Reshaping a nanobody against a BrnT family toxin

The target is a BrnT family toxin from Sphingobium fuliginis, or possibly one domain of it. The site spans several of its strands, nearby loops and a helix near the C-terminus. The binder is a 121-residue nanobody whose three binding loops, CDR1, CDR2 and CDR3, all reach this surface.

Target sequence: MEVESDPAKDATNIAKHGVSLQAAERFDWDTALVVEDDRFDYGEMRFYAVGYIGDRLHTLIYADGSHEDAVRAISLWPSTRAEVKRYEA

Starting nanobody: QVQLQESGGGLVQAGGSLRLSCTYSGQSISRYEMGWFRQAPGKERETVATIGPFFDTTQYADAVKGRFTISRDNAKDTVYLEMNSLKPEDTAVYYCASMRYTGTSLIIENWGQGTQVTVSS

Folding the sequences together gives this model.
Amino acid sequence: MEVESDPAKDATNIAKHGVSLQAAERFDWDTALVVEDDRFDYGEMRFYAVGYIGDRLHTLIYADGSHEDAVRAISLWPSTRAEVKRYEA
Amino acid sequence: QVQLQESGGGLVQAGGSLRLSCTYSGQSISRYEMGWFRQAPGKERETVATIGPFFDTTQYADAVKGRFTISRDNAKDTVYLEMNSLKPEDTAVYYCASMRYTGTSLIIENWGQGTQVTVSS
């Protein structure tokens, strides 16, 4: 899975969460929890995922990328305790 | 081994109701997208309803909207399909499935064995 990102969004994500969006290239899709994110009208389909990067769970917001085998990373952060608990349930 | 088992099918008169259940043995359903599918004789298997993990977001085929309700009980590892106002056109084998996303693509992980629903006039 190729990961695309906007450099301005990546800079914001690092400033806010201490994690580069490029880390999503190591996201483990095979064991991830993924849902469609319909909380707002974003003008596109967005997805909410909880999955491993290395040995730590991360939460990724993403959308369709520019081609079939790509996703566009929007936000990425180390999962909260509540998100970890839901993943582990 | 991971297994999905459906139950609750049977014969019912048009206008009647049935509740299907699907239990996932050996694994939690909590991280999976779950769905009900159906296949009438001589036709391709089609999606009936899906329910997402976490937010329990539901989607329905147009033909069943307003009549069918999908729900999940993660504590029992069970997904349900409540079918109301049944029509002869709803006659099919109904299958439960577990699914997951890879990127933005939804992939079937496991199928159940199926349960027959027959709606008579």

All structures and binding outcomes here are computed predictions, and none comes from an experiment. Numbering runs sequentially along each chain and follows no antibody scheme. Each step alters the current lead, the best nanobody so far, and is compared with it.

1. What does T57D/Y101Q do to the starting design? Thr57 in CDR2 grazes target Asp38, while Tyr101 in CDR3 lies against target Val34, Glu36 and Phe47 and hydrogen-bonds to Glu36. Prediction: binding is weaker, and the starting design stays. No reliable bound arrangement emerges. Losing the aromatic ring or bringing like charges together could each be responsible.

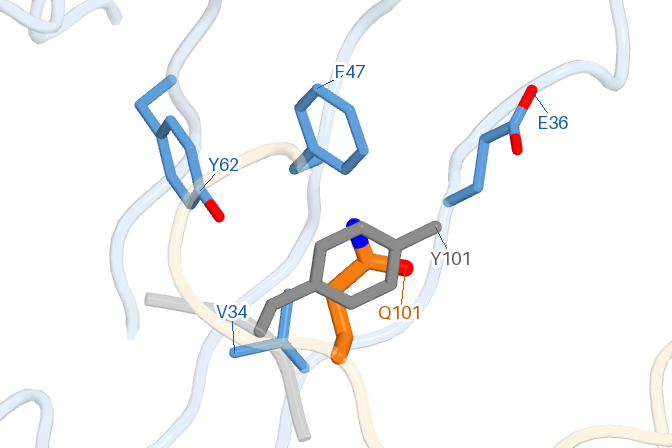
Y101Q with target Val34, Glu36, Phe47 and Tyr62; close-ups show the old side chain in gray, the new in orange and target residues in blue. In every panel, a dashed line is a polar contact in that particular model; the description keeps to bonds found in a majority of the models.

2. How does S30R/T102R fare? Ser30 in CDR1 hydrogen-bonds to the backbone of target Ala89, and Thr102 in CDR3 brushes target Met1 and Trp29. Prediction: affinity increases, and this becomes the current lead. Arg30 rests on Ala89 and bonds to the target's Tyr87 backbone, while Arg102 only skims Met1. Binder Phe54 and Arg100 also gain hydrogen bonds. Added positive charge may suit this acidic target, but neither substitution can be credited alone.

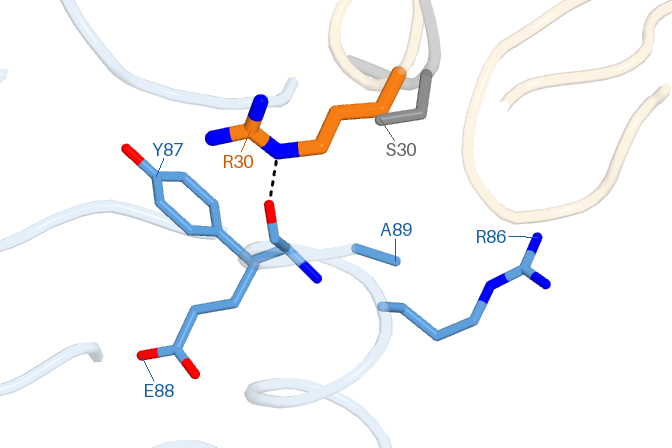
S30R with target Arg86, Tyr87, Glu88 and Ala89.

3. What happens with F55L? Phe55 in CDR2 sits against target Val35 and Tyr48. Prediction: the substitution is deleterious and is dropped. Leu55 makes no lasting contact with the target. Leucine is still hydrophobic, so the ring's reach and flat face are probably what this patch needs.

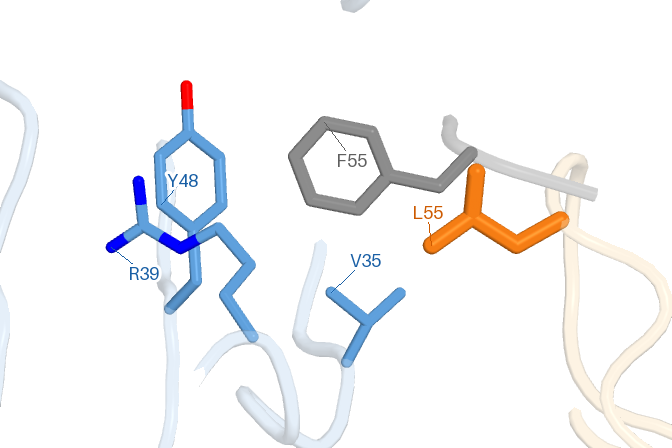
F55L with target Val35, Arg39 and Tyr48.

4. What is the effect of P53M? Pro53 in CDR2 rests on target Leu33 and Val35. Prediction: binding weakens, so proline stays. Met53 keeps Val35 but loses Leu33, and neighboring Phe54 loses its backbone hydrogen bond to target Arg86. A flexible chain may hold the loop less well than proline's ring.

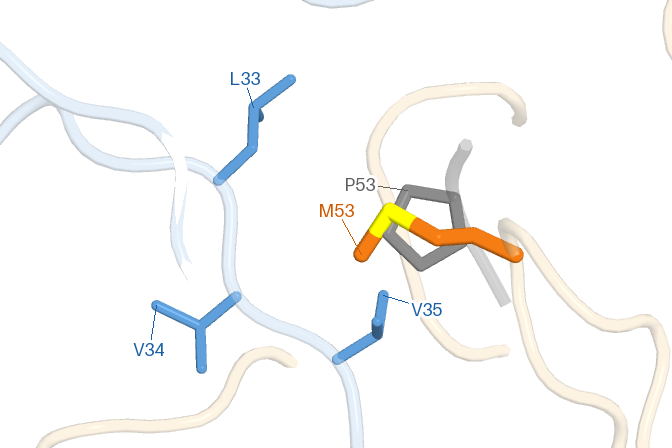
P53M with target Leu33, Val34 and Val35.

5. And R100W, in CDR3? Arg100 hydrogen-bonds to the backbone of target Trp29, and in the starting design it forms a salt bridge with target Asp30. Prediction: affinity decreases, and arginine is retained. Trp100 leans on Asp30 without the hydrogen bond. A positive side chain likely suits this acidic spot better than a neutral ring.

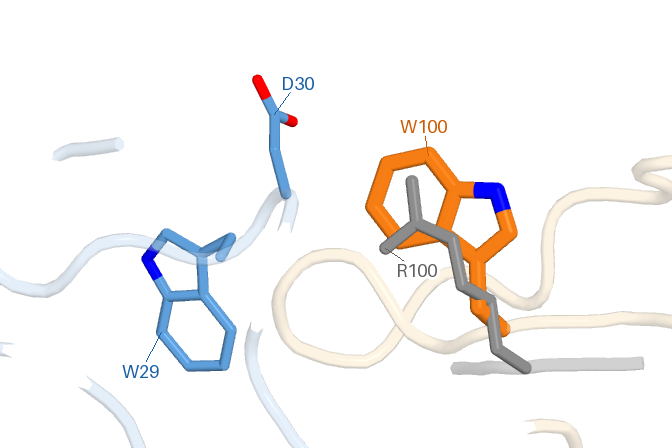
R100W with target Trp29 and Asp30.

6. What does S28T do? Ser28 in CDR1 has no consistent contact with the target. Prediction: the change is neutral and is not kept. Thr28 also stays clear, so its extra methyl has little to act on. Binder Tyr101 loses its hydrogen bond to target Glu36 at no evident cost.

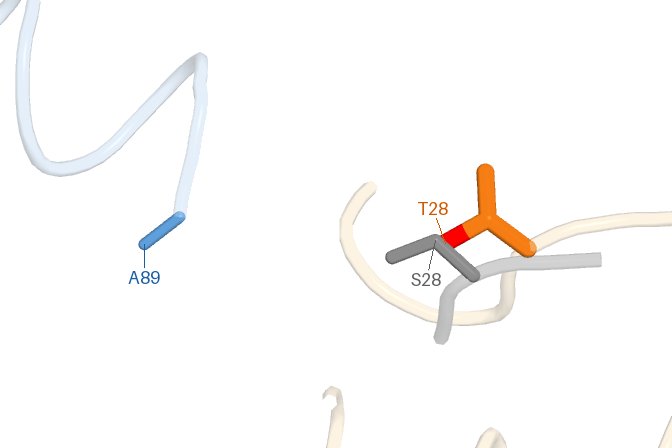
S28T with target Ala89.

7. How does P53S compare? It replaces the proline on target Leu33 and Val35 with a small polar residue. Prediction: binding is weaker, and the lead is unchanged. Ser53 only grazes target Leu33, Val34 and Val35. Other CDR2 residues find new contacts, but these apparently cannot make up for proline's nonpolar surface and stiffness.

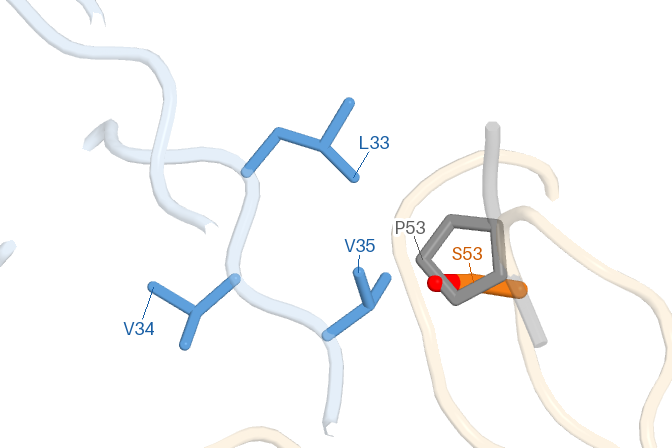
P53S with target Leu33, Val34 and Val35.

8. What about P53V? Here a compact hydrophobic residue takes proline's place against target Leu33 and Val35. Prediction: affinity falls, and Pro53 remains. Val53 touches both residues, so contacts alone do not explain the loss. With methionine, serine and valine all falling short, proline's restraint on the backbone is the likeliest common factor.

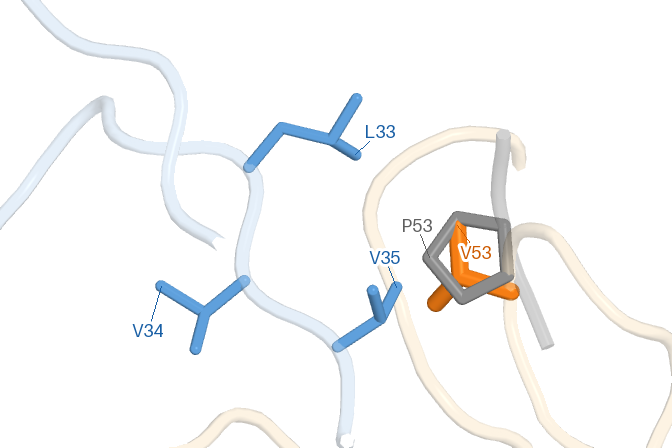
P53V with target Leu33, Val34 and Val35.

9. What follows from Q59K? Gln59 in CDR2 hydrogen-bonds to target Glu36 in the starting design but has no stable partner in the current lead. Prediction: binding is about the same, so glutamine stays. Lys59 forms a salt bridge with Glu36, while binder Pro53, Phe54 and Phe55 each lose contact with a partner or a bond to it. The gain and losses may cancel.

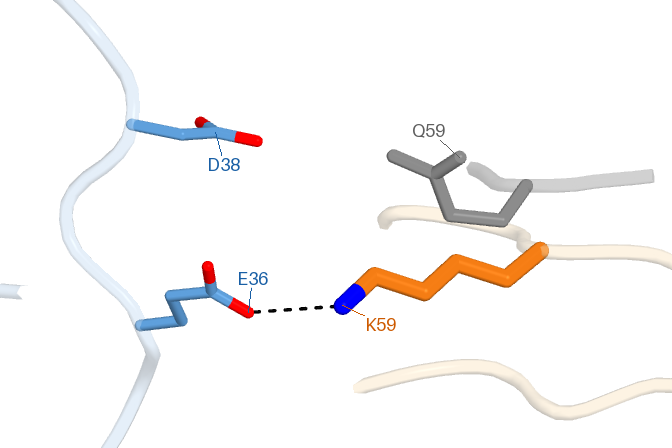
Q59K with target Glu36 and Asp38.

10. How does F54A fare? Phe54 in CDR2 lies against target Leu33, Tyr48, Glu83 and Arg86, and its backbone hydrogen-bonds to Arg86. Prediction: binding is stronger, giving a new lead. Ala54 keeps only its packing against Arg86, and binder Tyr101 lets go of target Glu36. The contacts do not account for the gain; perhaps the bulky ring hinders the loop from settling.

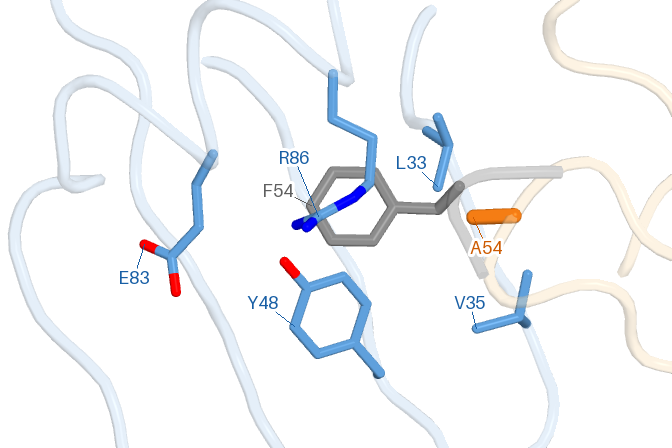
F54A with target Leu33, Val35, Tyr48, Glu83 and Arg86.

11. What does A54F/Y101M do? Ala54 touches target Arg86, and Tyr101 covers target Val34 and Phe47. Prediction: the pair is deleterious and is discarded. Phe54 regains its broad contacts and adds target Val50, binder Phe55 loses target Arg86, and Met101 keeps tyrosine's partners. Step 10 suggests that the restored ring bears some of the cost, leaving methionine's share unclear.

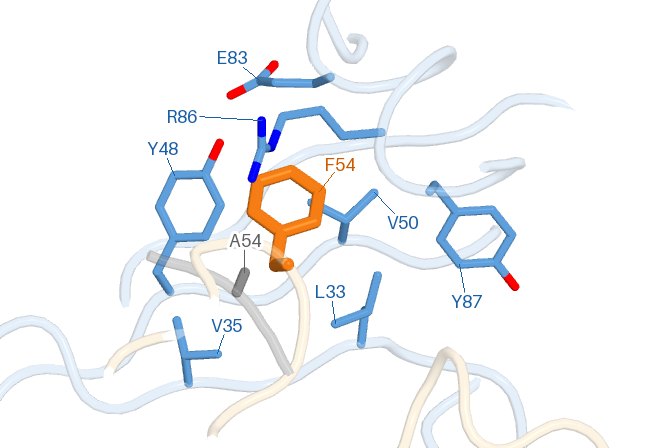
A54F with target Leu33, Tyr48, Val50, Glu83 and Arg86.

12. What happens with G52A? Gly52 in CDR2 makes no sustained contact with the target. Prediction: affinity increases, and the substitution joins the lead. Ala52 lightly touches target Val35, and binder Ala54 now reaches target Leu33. With so little direct contact, the methyl may act mainly by steadying the loop.

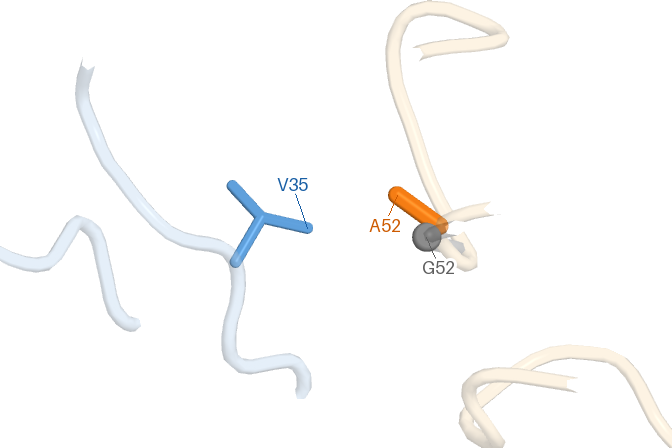
G52A with target Val35.

13. What is the effect of R30Q/G103L? Arg30 now rests on target Ala89 and bonds to its backbone, while Gly103 in CDR3 makes a backbone hydrogen bond to target Tyr62. Prediction: binding weakens, and neither is adopted. Gln30 bonds to the backbone of target Tyr87, Glu88 and Ala89. Leu103 keeps the Tyr62 bond and adds target Met1, Trp29 and Val71. These richer contacts do not explain the result, and either substitution could be responsible.

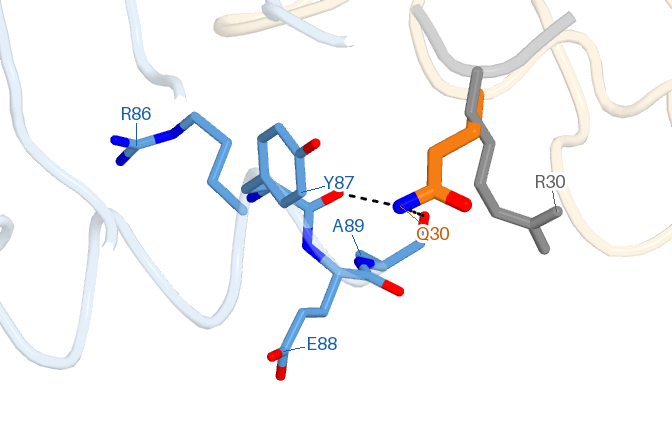
R30Q with target Arg86, Tyr87, Glu88 and Ala89.

14. And G103I on its own? Gly103 holds target Tyr62 through its backbone alone. Prediction: affinity decreases, so glycine stays. Ile103 preserves that bond and presses against target Met1, Trp29 and Tyr62. Isoleucine branches right next to the backbone, which may strain a loop shape that glycine adopts easily.

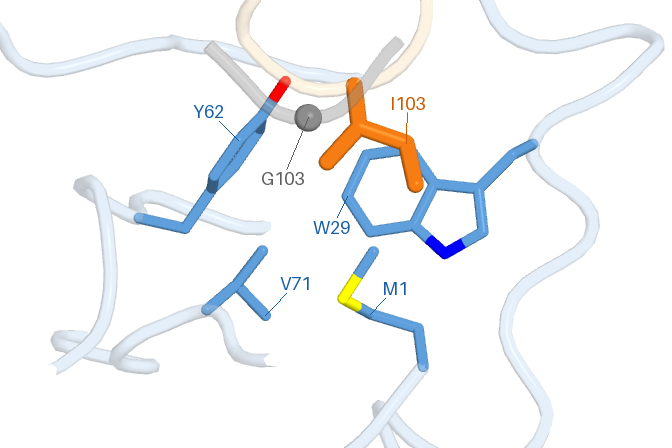
G103I with target Met1, Trp29, Tyr62 and Val71.

15. How does Y101L fare? Tyr101 lies across target Val34 and Phe47. Prediction: binding is much weaker, and tyrosine is retained. Leu101 touches both, plus target Val35, but binder Thr104 loses its packing against target Tyr62. The aromatic ring may brace CDR3 in a way that leucine cannot, consistent with the losses in steps 1 and 11, though those involve paired substitutions.

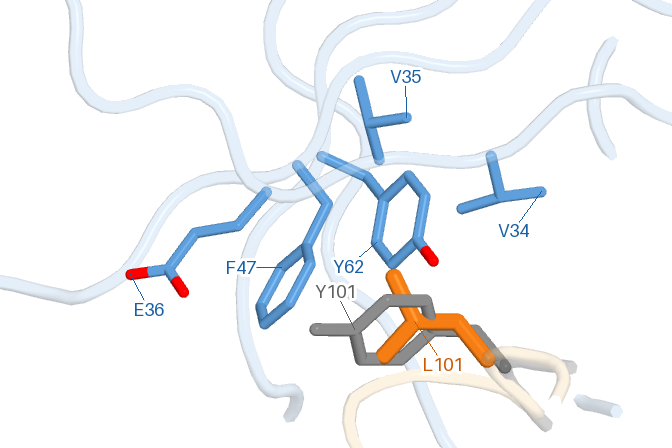
Y101L with target Val34, Val35, Glu36, Phe47 and Tyr62.

16. What does E33Q do? The binder's Glu33, in CDR1, has no regular contact with the target. Prediction: the substitution is neutral and is left out. Gln33 makes none either. Binder Tyr101 recovers its hydrogen bond to target Glu36, again suggesting that this bond matters little.

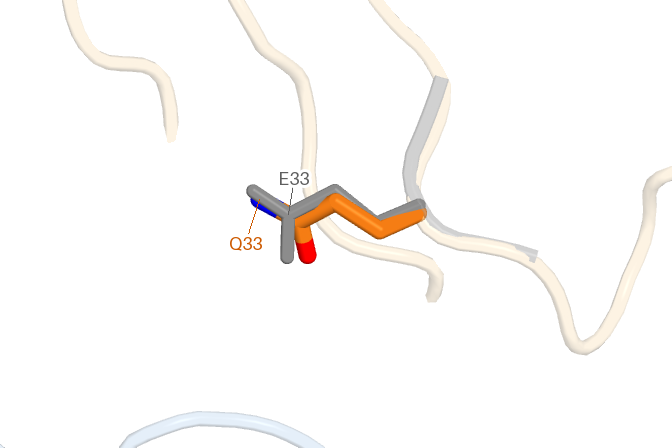
E33Q, with no target residue near enough to draw.

17. What about G103Y? This puts an aromatic ring on the residue whose backbone bonds to target Tyr62. Prediction: affinity is essentially unchanged, and Gly103 remains. Tyr103 keeps the bond and meets target Met1, Trp29 and Val71, while binder Arg31 loses its bond to target Tyr87 and binder Ala54 leaves target Leu33. There seems to be room here, so size alone is unlikely to explain isoleucine's result.

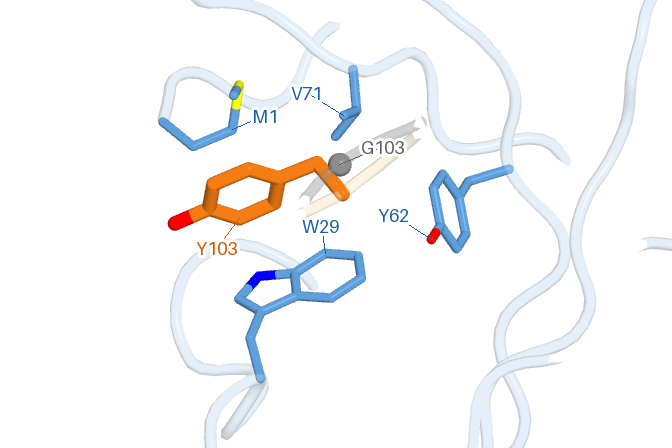
G103Y with target Met1, Trp29, Tyr62 and Val71.

18. How does A54S compare? Ala54 sits against target Leu33 and Arg86. Prediction: binding is weaker, so alanine stays. Ser54 has the same partners, but its hydroxyl may be poorly accommodated beside leucine. Together with the phenylalanine results, this points to a position best kept small and nonpolar.

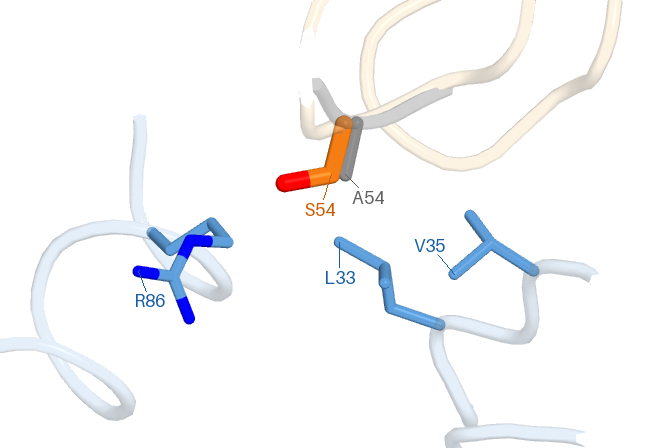
A54S with target Leu33, Val35 and Arg86.

19. What happens with R31Y? Arg31 in CDR1 lies along target Tyr87 and hydrogen-bonds to its backbone. Prediction: the change is deleterious and is not kept. Tyr31 touches target Thr31 and Tyr87 and still bonds to the latter, while binder Arg30 loses its packing on target Ala89. Giving up a positive charge near the target's acidic C-terminus may be the cost.

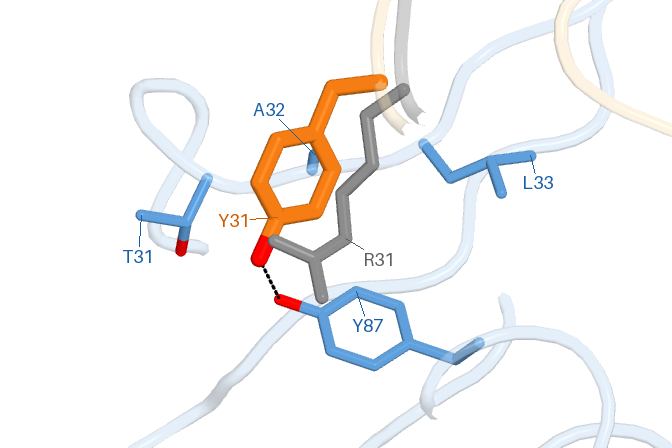
R31Y with target Thr31, Ala32, Leu33 and Tyr87.

The best design overall is the lead from step 12, carrying S30R/G52A/F54A/T102R. Its predicted binding is much stronger than that of the starting nanobody, and its modelled interface is moderately confident.

Final nanobody: QVQLQESGGGLVQAGGSLRLSCTYSGQSIRRYEMGWFRQAPGKERETVATIAPAFDTTQYADAVKGRFTISRDNAKDTVYLEMNSLKPEDTAVYYCASMRYRGTSLIIENWGQGTQVTVSS

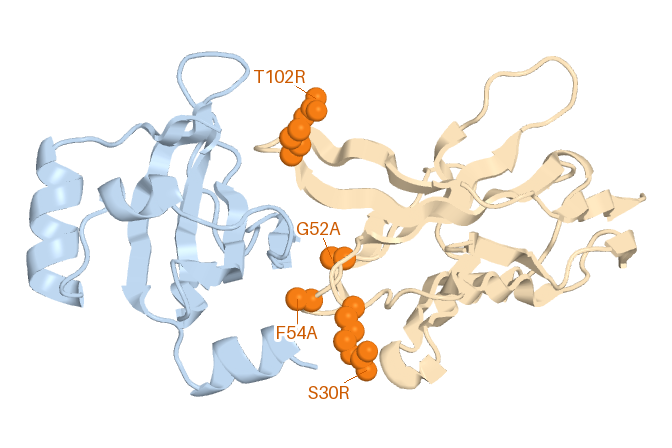
The final complex, with the target in pale blue, the binder in pale orange and side chains that differ from the start as orange spheres.

So what does this target want? In CDR2, the predictions favor a compact, probably rigid stretch of Ala52, Pro53 and Ala54 over target Leu33, Val35 and Arg86, followed by aromatic Phe55 on target Val35, Tyr48 and Arg86. In CDR3, they favor the ring of Tyr101 on target Val34 and Phe47, and Arg100 beside target Asp30. Gly103 supplies a backbone bond to target Tyr62, and Thr104, never varied, sits among target Phe47, Tyr62 and Asp64. In CDR1, arginines at 30 and 31 hold the target's C-terminal end, although Arg30's predicted benefit is seen only alongside Arg102.

The predictions argue against replacing Pro53, putting leucine at 55 or 101, placing a bulky or polar residue at 54, using isoleucine at 103, or trading Arg31 or Arg100 for aromatics. Extra contacts alone are a poor guide: on this surface, predicted affinity seems to depend more on side chains that let the loops sit comfortably.